# A nanobody on the helical face of ClpS

The nanobody in this study covers a helical surface of ClpS, the adapter protein of the ATP-dependent Clp protease in Gammaproteobacteria. Exposed hydrophobic side chains lie there among polar and charged ones. All structures and binding outcomes described here come from computation, not from experiment.

Target sequence: MSDRKPSQDSDADLVVESARPKTKRPPQFKVVMHNDDYTPMEFVVEVLQGVFGMPRDKAVQVMLTVHTRGKAVAGTYTAQIAETKTAMANDHARAHQHPLLCTMEQA

Starting nanobody: QVQLQESGGGSVQAGGSLRLSCVASGSISPMNLMDWYRQAPGKQRELVAGIDSDGSTDYGDFVKGRFTISRDNAKNTVYLQMDSLKPEDTAVYYCAAVDLPSPDDYSRYWGHGTQVTVSS

Modelled complex:
């Protein structure tokens, strides 16, 4: 009982240590951007680039998806990152007096 | 200017399938969005599916995996494969395009619509 081999030297010990619940992936959340009639299109592009890290061409496509389809996914992340991205986008919009709204939902 | 021509509508029994096509003619930018909308009598027009120029897709919640949008950029054509059709899918289906030469200079175009009728 006190005579245990180091776990790093055994495939069986390594498998047992790897058996902690790593088979569950963290839940993924979509950050969803919603259309409104007041937020300028260039501001939306800037948020998609600055908060969500999109290249300009993609940011313009997503902005037009929001404008024409009513909403679009701005990114998919773990819960903590999705909360941070959602807050950053909404806080930035409010600081510039725009009603732009992002929400999050489980993917 | 861009002109959109839908085809493939018609009548089908519930559980059946239809494939809609929409051909865009005229000058359209490489960056564009192509969409299918539908409108039943007395109802508001609603998004069925959309596809952007890089192949990313979006679907209305009611689709629930029954429809598939796709595109052929070489032919400027978008398709809607509709499977497991239900009577509530009965509507006029419209193709729409957004041409995007720049963020501040986009144009939106609509087709004339094609009727889809699903019988019980």
């Amino acid at each position: 009982m006190s005579d245990r081999k180091p776990s790093q030297d055994s495939d069986a010990d390594l498998v047992v240590e790897s058996a902690r619940p790593k088979t569950k992936r963290p839940p993924q959340f979509k950050v969803v951007m919603h259309n409104d009639d007041y937020t300028p299109m260039e501001f939306v592009v800037e948020v998609l680039q600055g908060v969500f890290g999109m290249p300009r061409d993609k940011a313009v496509q997503v902005m037009l998806t929001v404008h024409t389809r009513g909403k679009a996914v701005a990114g998919t992340y773990t819960a903590q990152i999705a909360e941070t991205k959602t807050a950053m986008a909404n806080d930035h919009a409010r600081a510039h007096q725009h009603p732009l709204l992002c929400t999050m939902e489980q993917a | 200017q861009v002109q959109l021509q839908e085809s493939g509508g018609g009548s089908v029994q519930a559980g059946g399938s239809l494939r809609l096509s929409c051909v865009a003619s005229g000058s359209i930018s490489p960056m564009n969005l192509m969409d299918w909308y539908r409108q039943a009598p007395g109802k508001q027009r609603e998004l069925v599916a959309g596809i952007d120029s890089d192949g990313s897709t979006d679907y209305g919640d009611f689709v629930k995996g029954r429809f598939t949008i796709s595109r052929d950029n070489a032919k400027n054509t978008v398709y809607l494969q509709m499977d497991s059709l239900k009577p509530e899918d009965t509507a006029v289906y419209y193709c729409a395009a957004v041409d995007l030469p720049s963020p501040d200079d986009y144009s939106r175009y609509w087709g004339h619509g094609t009727q889809v009728t699903v019988s019980s």

Residues are numbered sequentially along each chain, without an antibody numbering scheme. At the outset, the binder's CDR3 lies over the target's Met41, Val60, Leu64, His67 and Thr68. CDR2 faces the target's Lys58 and Gln61, while CDR1 reaches from Asp57 to Arg69. Each variant is compared with the parent, the best design up to that point.

## The Gln61 edge and the Met41 patch

S53Q lengthens a CDR2 serine that hydrogen-bonds to the target's Gln61. The variant performs about the same in silico, and the parent stays. Glutamine only grazes Gln61, and the salt bridge from binder Asp54 to target Lys58 disappears, suggesting that neither polar link contributes much.

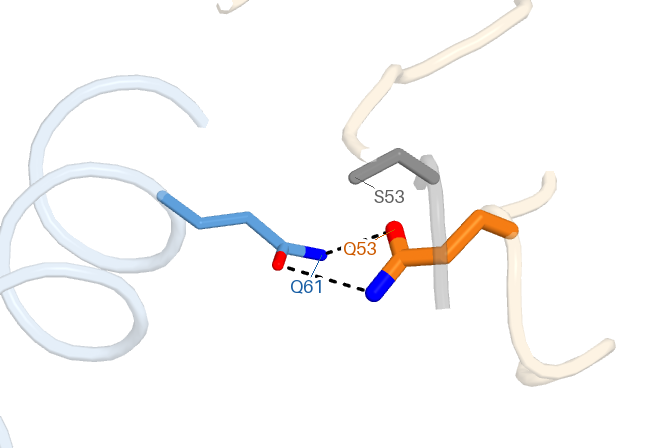
S53Q beside target Gln61, with the old side chain in gray, the new one in orange and target residues in blue. Each close-up shows one of several predicted models, with close polar atoms joined by dashes; the text goes by what most predictions agree on, which may be fewer bonds.

Y106I replaces a CDR3 tyrosine that rests against the target's Met41 and Leu64 and hydrogen-bonds to His67. The mutation is predicted to weaken binding and is dropped. Isoleucine touches the same residues but cannot form the hydrogen bond. Tyrosine's hydroxyl, its broad ring or both probably suit this patch better.

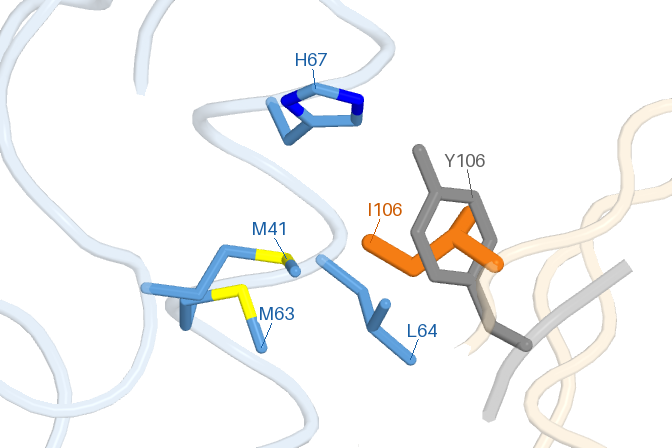
Y106I with target Met41, Met63, Leu64 and His67.

## Around Thr68 and Arg69

G50H adds a side chain in CDR2, where glycine just brushes the target's Arg69. This variant underperforms badly in silico and yields no reliable model of the complex. The imidazole ring may crowd the space that Arg69 occupies.

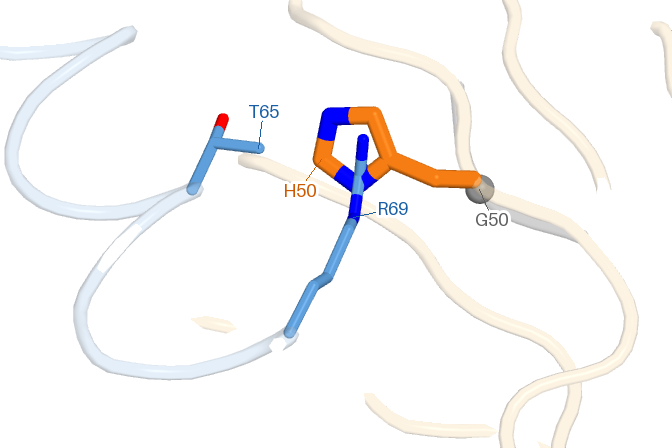
G50H laid onto the earlier design's pose, with target Thr65 and Arg69.

V98N makes a polar residue of the CDR3 valine that sits against the target's Thr68. Predicted binding weakens sharply, and the binder's placement becomes uncertain. Asparagine is close to valine in size, but its shape differs and its amide needs partners that a snug, nonpolar contact may not supply.

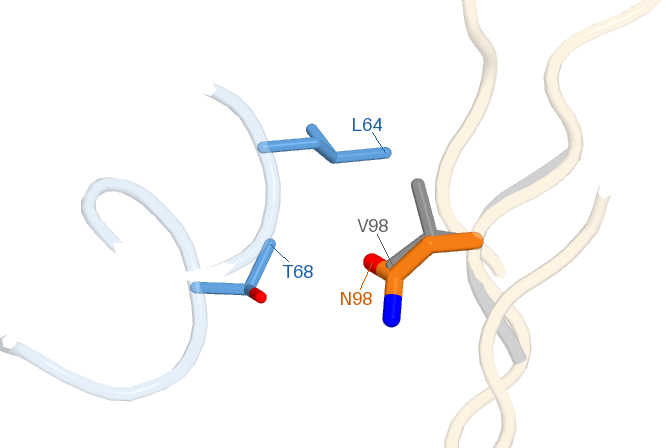
V98N with target Leu64 and Thr68.

I51P alters a CDR2 isoleucine that has only marginal contact with the target's Arg69. The variant falls far below the parent in silico, with no dependable pose. Since little direct contact is at stake, the likelier cause is structural: proline removes a backbone hydrogen-bond donor and could distort the strand leading into the loop.

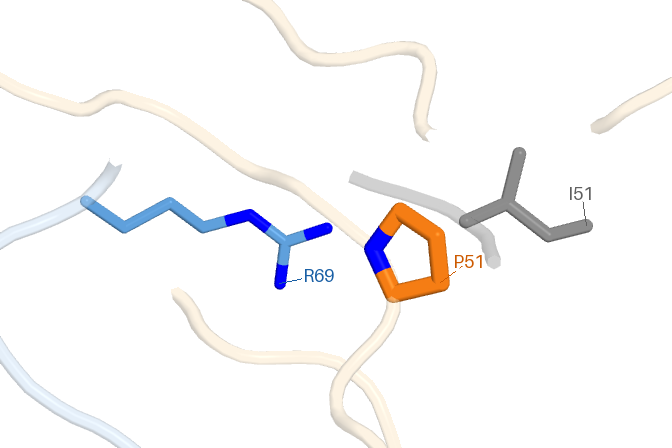
I51P near target Arg69.

R108Y exchanges a CDR3 arginine that lies along the target's Thr68 and hydrogen-bonds to its backbone. A large weakening of binding is predicted, and no convincing complex emerges. A rigid tyrosine probably cannot reproduce arginine's flexible reach to that backbone. The starting design remains the parent.

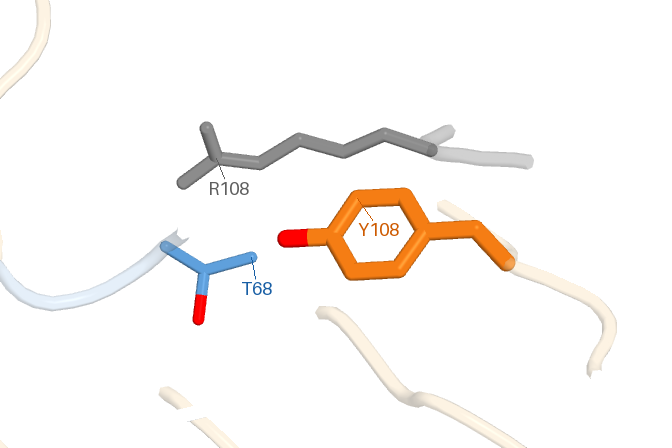
R108Y beside target Thr68.

## Beside Leu64 and Thr68

N32I changes a CDR1 asparagine that has no consistent contact with the target. The variant outperforms the parent in silico and takes its place. Isoleucine lightly touches the target's Leu64. Binder Asp52 gains a hydrogen bond to target Gln61, while binder Met31 and Ser53 let go of that residue and the Asp54 bridge to target Lys58 is lost. A larger hydrophobic side chain may help seat the loop near Leu64, though so faint a contact is an incomplete explanation.

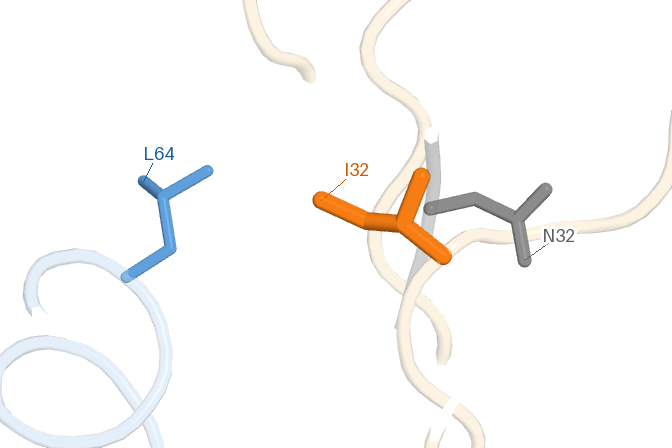
N32I near target Leu64.

V98F puts an aromatic ring in place of the binder valine next to the target's Thr68. It is predicted to weaken binding severely and is discarded. No trustworthy pose results, plausibly because the ring is too large for the space.

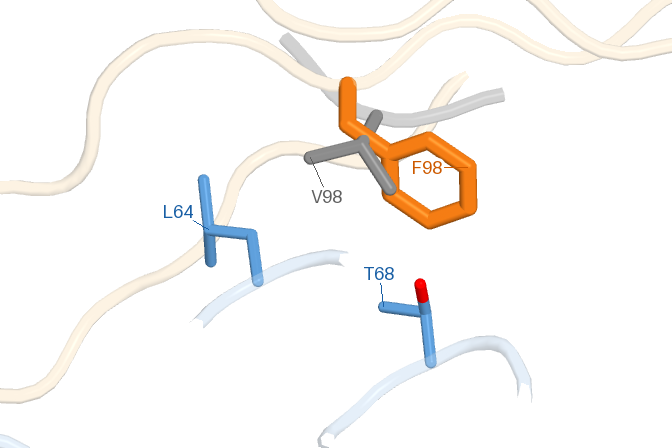
V98F with target Leu64 and Thr68.

I32T shortens the recently introduced CDR1 isoleucine at the edge of the target's Leu64. In silico the variant underperforms by a wide margin, without a settled docking position, so Ile32 stays. Threonine keeps the branched shape but is smaller and polar. Together with the asparagine result, this suggests a preference for hydrophobic bulk here.

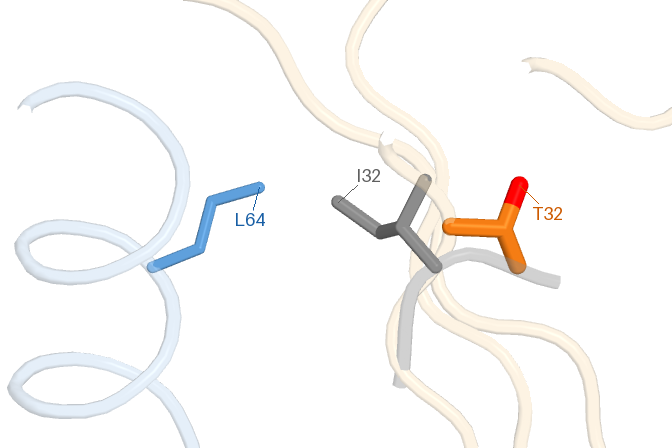
I32T near target Leu64.

V98I adds a single carbon to the binder valine contacting the target's Thr68. Even this mutation is predicted to weaken binding, and valine is kept. Isoleucine still meets Thr68, and binder Asp54 regains its bridge to target Lys58, so lost contacts do not explain the result. The substitutions at this position together point to a tight space matched to valine's size and nonpolar character.

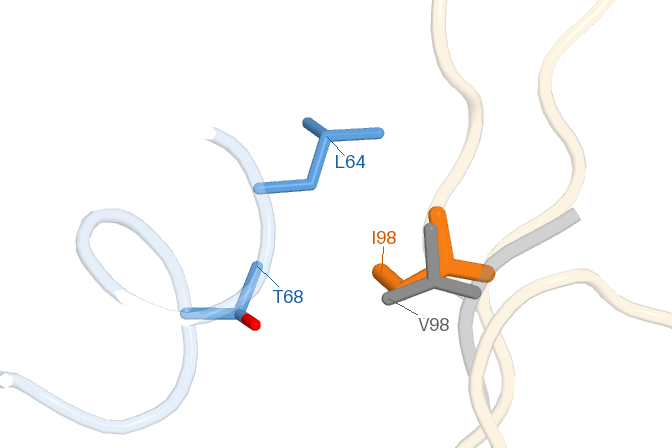
V98I with target Leu64 and Thr68.

## The charged rim

P103K replaces a CDR3 proline that, in the current parent, makes no lasting target contact. The mutation is predicted to strengthen binding and is carried forward. Lysine lands near the target's Arg56, a like-charge pairing that hardly explains the gain. Elsewhere, binder Ser53 and Asp54 recover their links to target Gln61 and Lys58. Removing proline may let the loop settle differently, and a positive charge may offset the neighboring binder Asp104, which starts out near target Glu42.

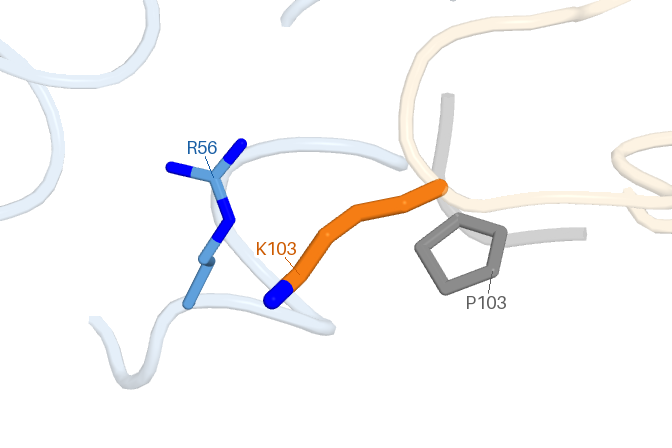
P103K near target Arg56.

S56D places an acid on a CDR2 serine with no stable partner on the target. The variant underperforms in silico, and serine is retained. The new aspartate forms a salt bridge with target Lys58, but binder Asp52 also turns to Lys58 and gives up its bridge to target Arg69. That exchange may be a poor one, and another acid in an already acidic loop may add repulsion.

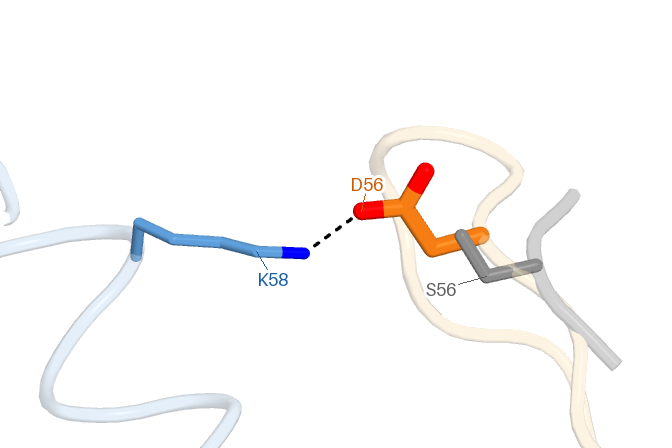
S56D with target Lys58.

## CDR2 along the Gln61 helix

D52F removes the binder aspartate that leans on the target's Gln61 and pairs with Arg69. Despite that sacrifice, the variant outperforms the parent in silico and succeeds it. Phenylalanine covers both Gln61 and Leu64, and binder Ile32 shifts from Gln61 to fuller contact with Leu64, which binder Leu33 releases. Binder Ser56 now hydrogen-bonds to target Gln61, and binder Asp58 picks up a salt bridge to target Arg69. The likely benefit is burial of nonpolar helix surface while the arginine keeps acidic partners.

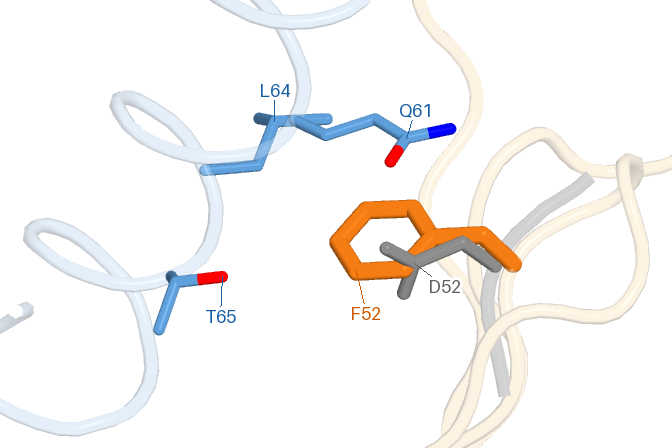
D52F, with the old binder laid onto the new pose, beside target Gln61, Leu64 and Thr65.

F52Y adds a hydroxyl to that ring, which lies across the target's Gln61 and Leu64. Binding is predicted to weaken greatly, so phenylalanine stays. Tyrosine keeps Gln61 but leaves Leu64 for the target's Thr65, where it makes a hydrogen bond. Binder Ser56 loses its bond to Gln61, and binder Lys103 loses a contact that it has in the parent with target Glu42. Accommodating the hydroxyl apparently draws the ring off its hydrophobic seat, at a cost the new bond does not repay.

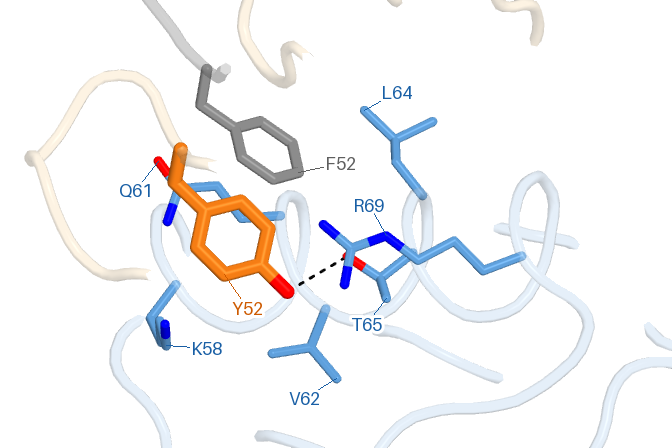
F52Y with target Lys58, Gln61, Val62, Leu64, Thr65 and Arg69.

D58E lengthens the CDR2 acid that pairs with the target's Arg69. Predicted binding is essentially unchanged, and the parent is kept. Glutamate forms the same salt bridge, presumably because the flexible arginine can adapt to either length.

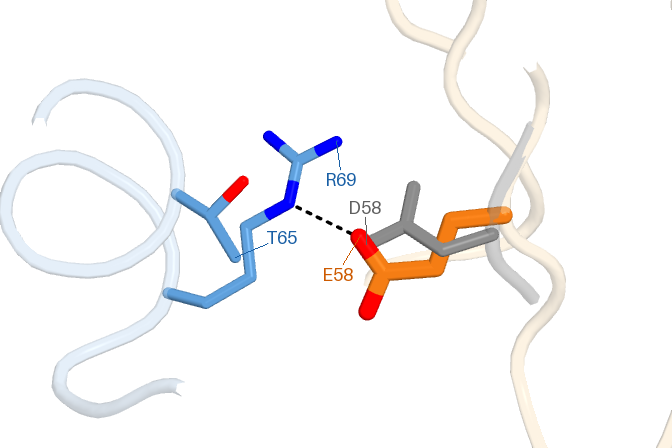
D58E with target Thr65 and Arg69.

D54S removes the charge from a CDR2 aspartate that now hydrogen-bonds to the target's Gln61. The variant is roughly level with the parent in silico and is not adopted. Serine preserves the hydrogen bond, so a small polar group seems sufficient.

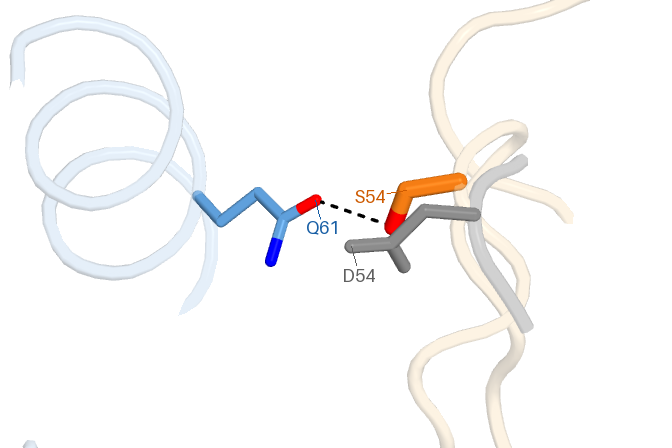
D54S beside target Gln61.

## The assembled interface

The best design is N32I+D52F+P103K. It far outperforms the starting nanobody in silico, and its interface is modelled with confidence.

Final nanobody: QVQLQESGGGSVQAGGSLRLSCVASGSISPMILMDWYRQAPGKQRELVAGIFSDGSTDYGDFVKGRFTISRDNAKNTVYLQMDSLKPEDTAVYYCAAVDLPSKDDYSRYWGHGTQVTVSS

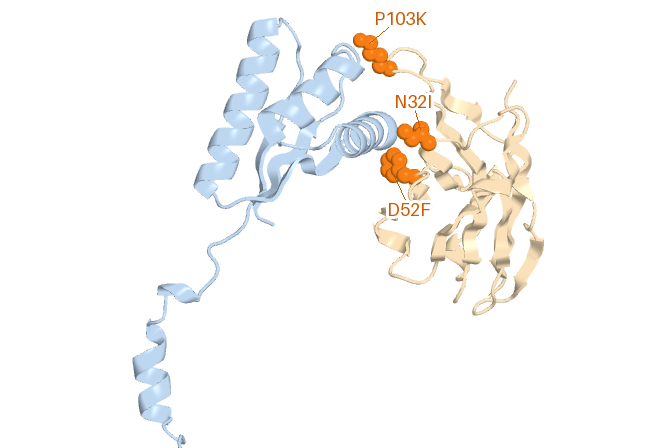
The whole final complex, with the target in pale blue, the binder in pale orange and the side chains that differ from the start as orange spheres.

The predictions favor a hydrophobic cluster around the target's Leu64, formed by binder Ile32, Phe52, Val98, Leu100 and Tyr106. Among the residues tried, position 32 prefers a sizable nonpolar side chain, 52 an aromatic ring without a hydroxyl, and 98 the compact valine. Tyrosine at 106 also covers the target's Met41 and His67, and arginine at 108 lies against its Thr68.

Around this core, the models pair the target's Arg69 with binder Asp35 and an acid of either length at 58. Small polar residues at binder positions 54 and 56 meet the target's Gln61, and lysine is favored over proline at 103, near target Glu42.

The predictions argue against histidine in place of the binder's Gly50, proline at 51, tyrosine at 108, and polar or larger residues at 98. They also give little reason to pursue salt bridges to the target's Lys58, or a hydrogen bond to its Thr65, at the expense of contacts with Leu64 and Arg69.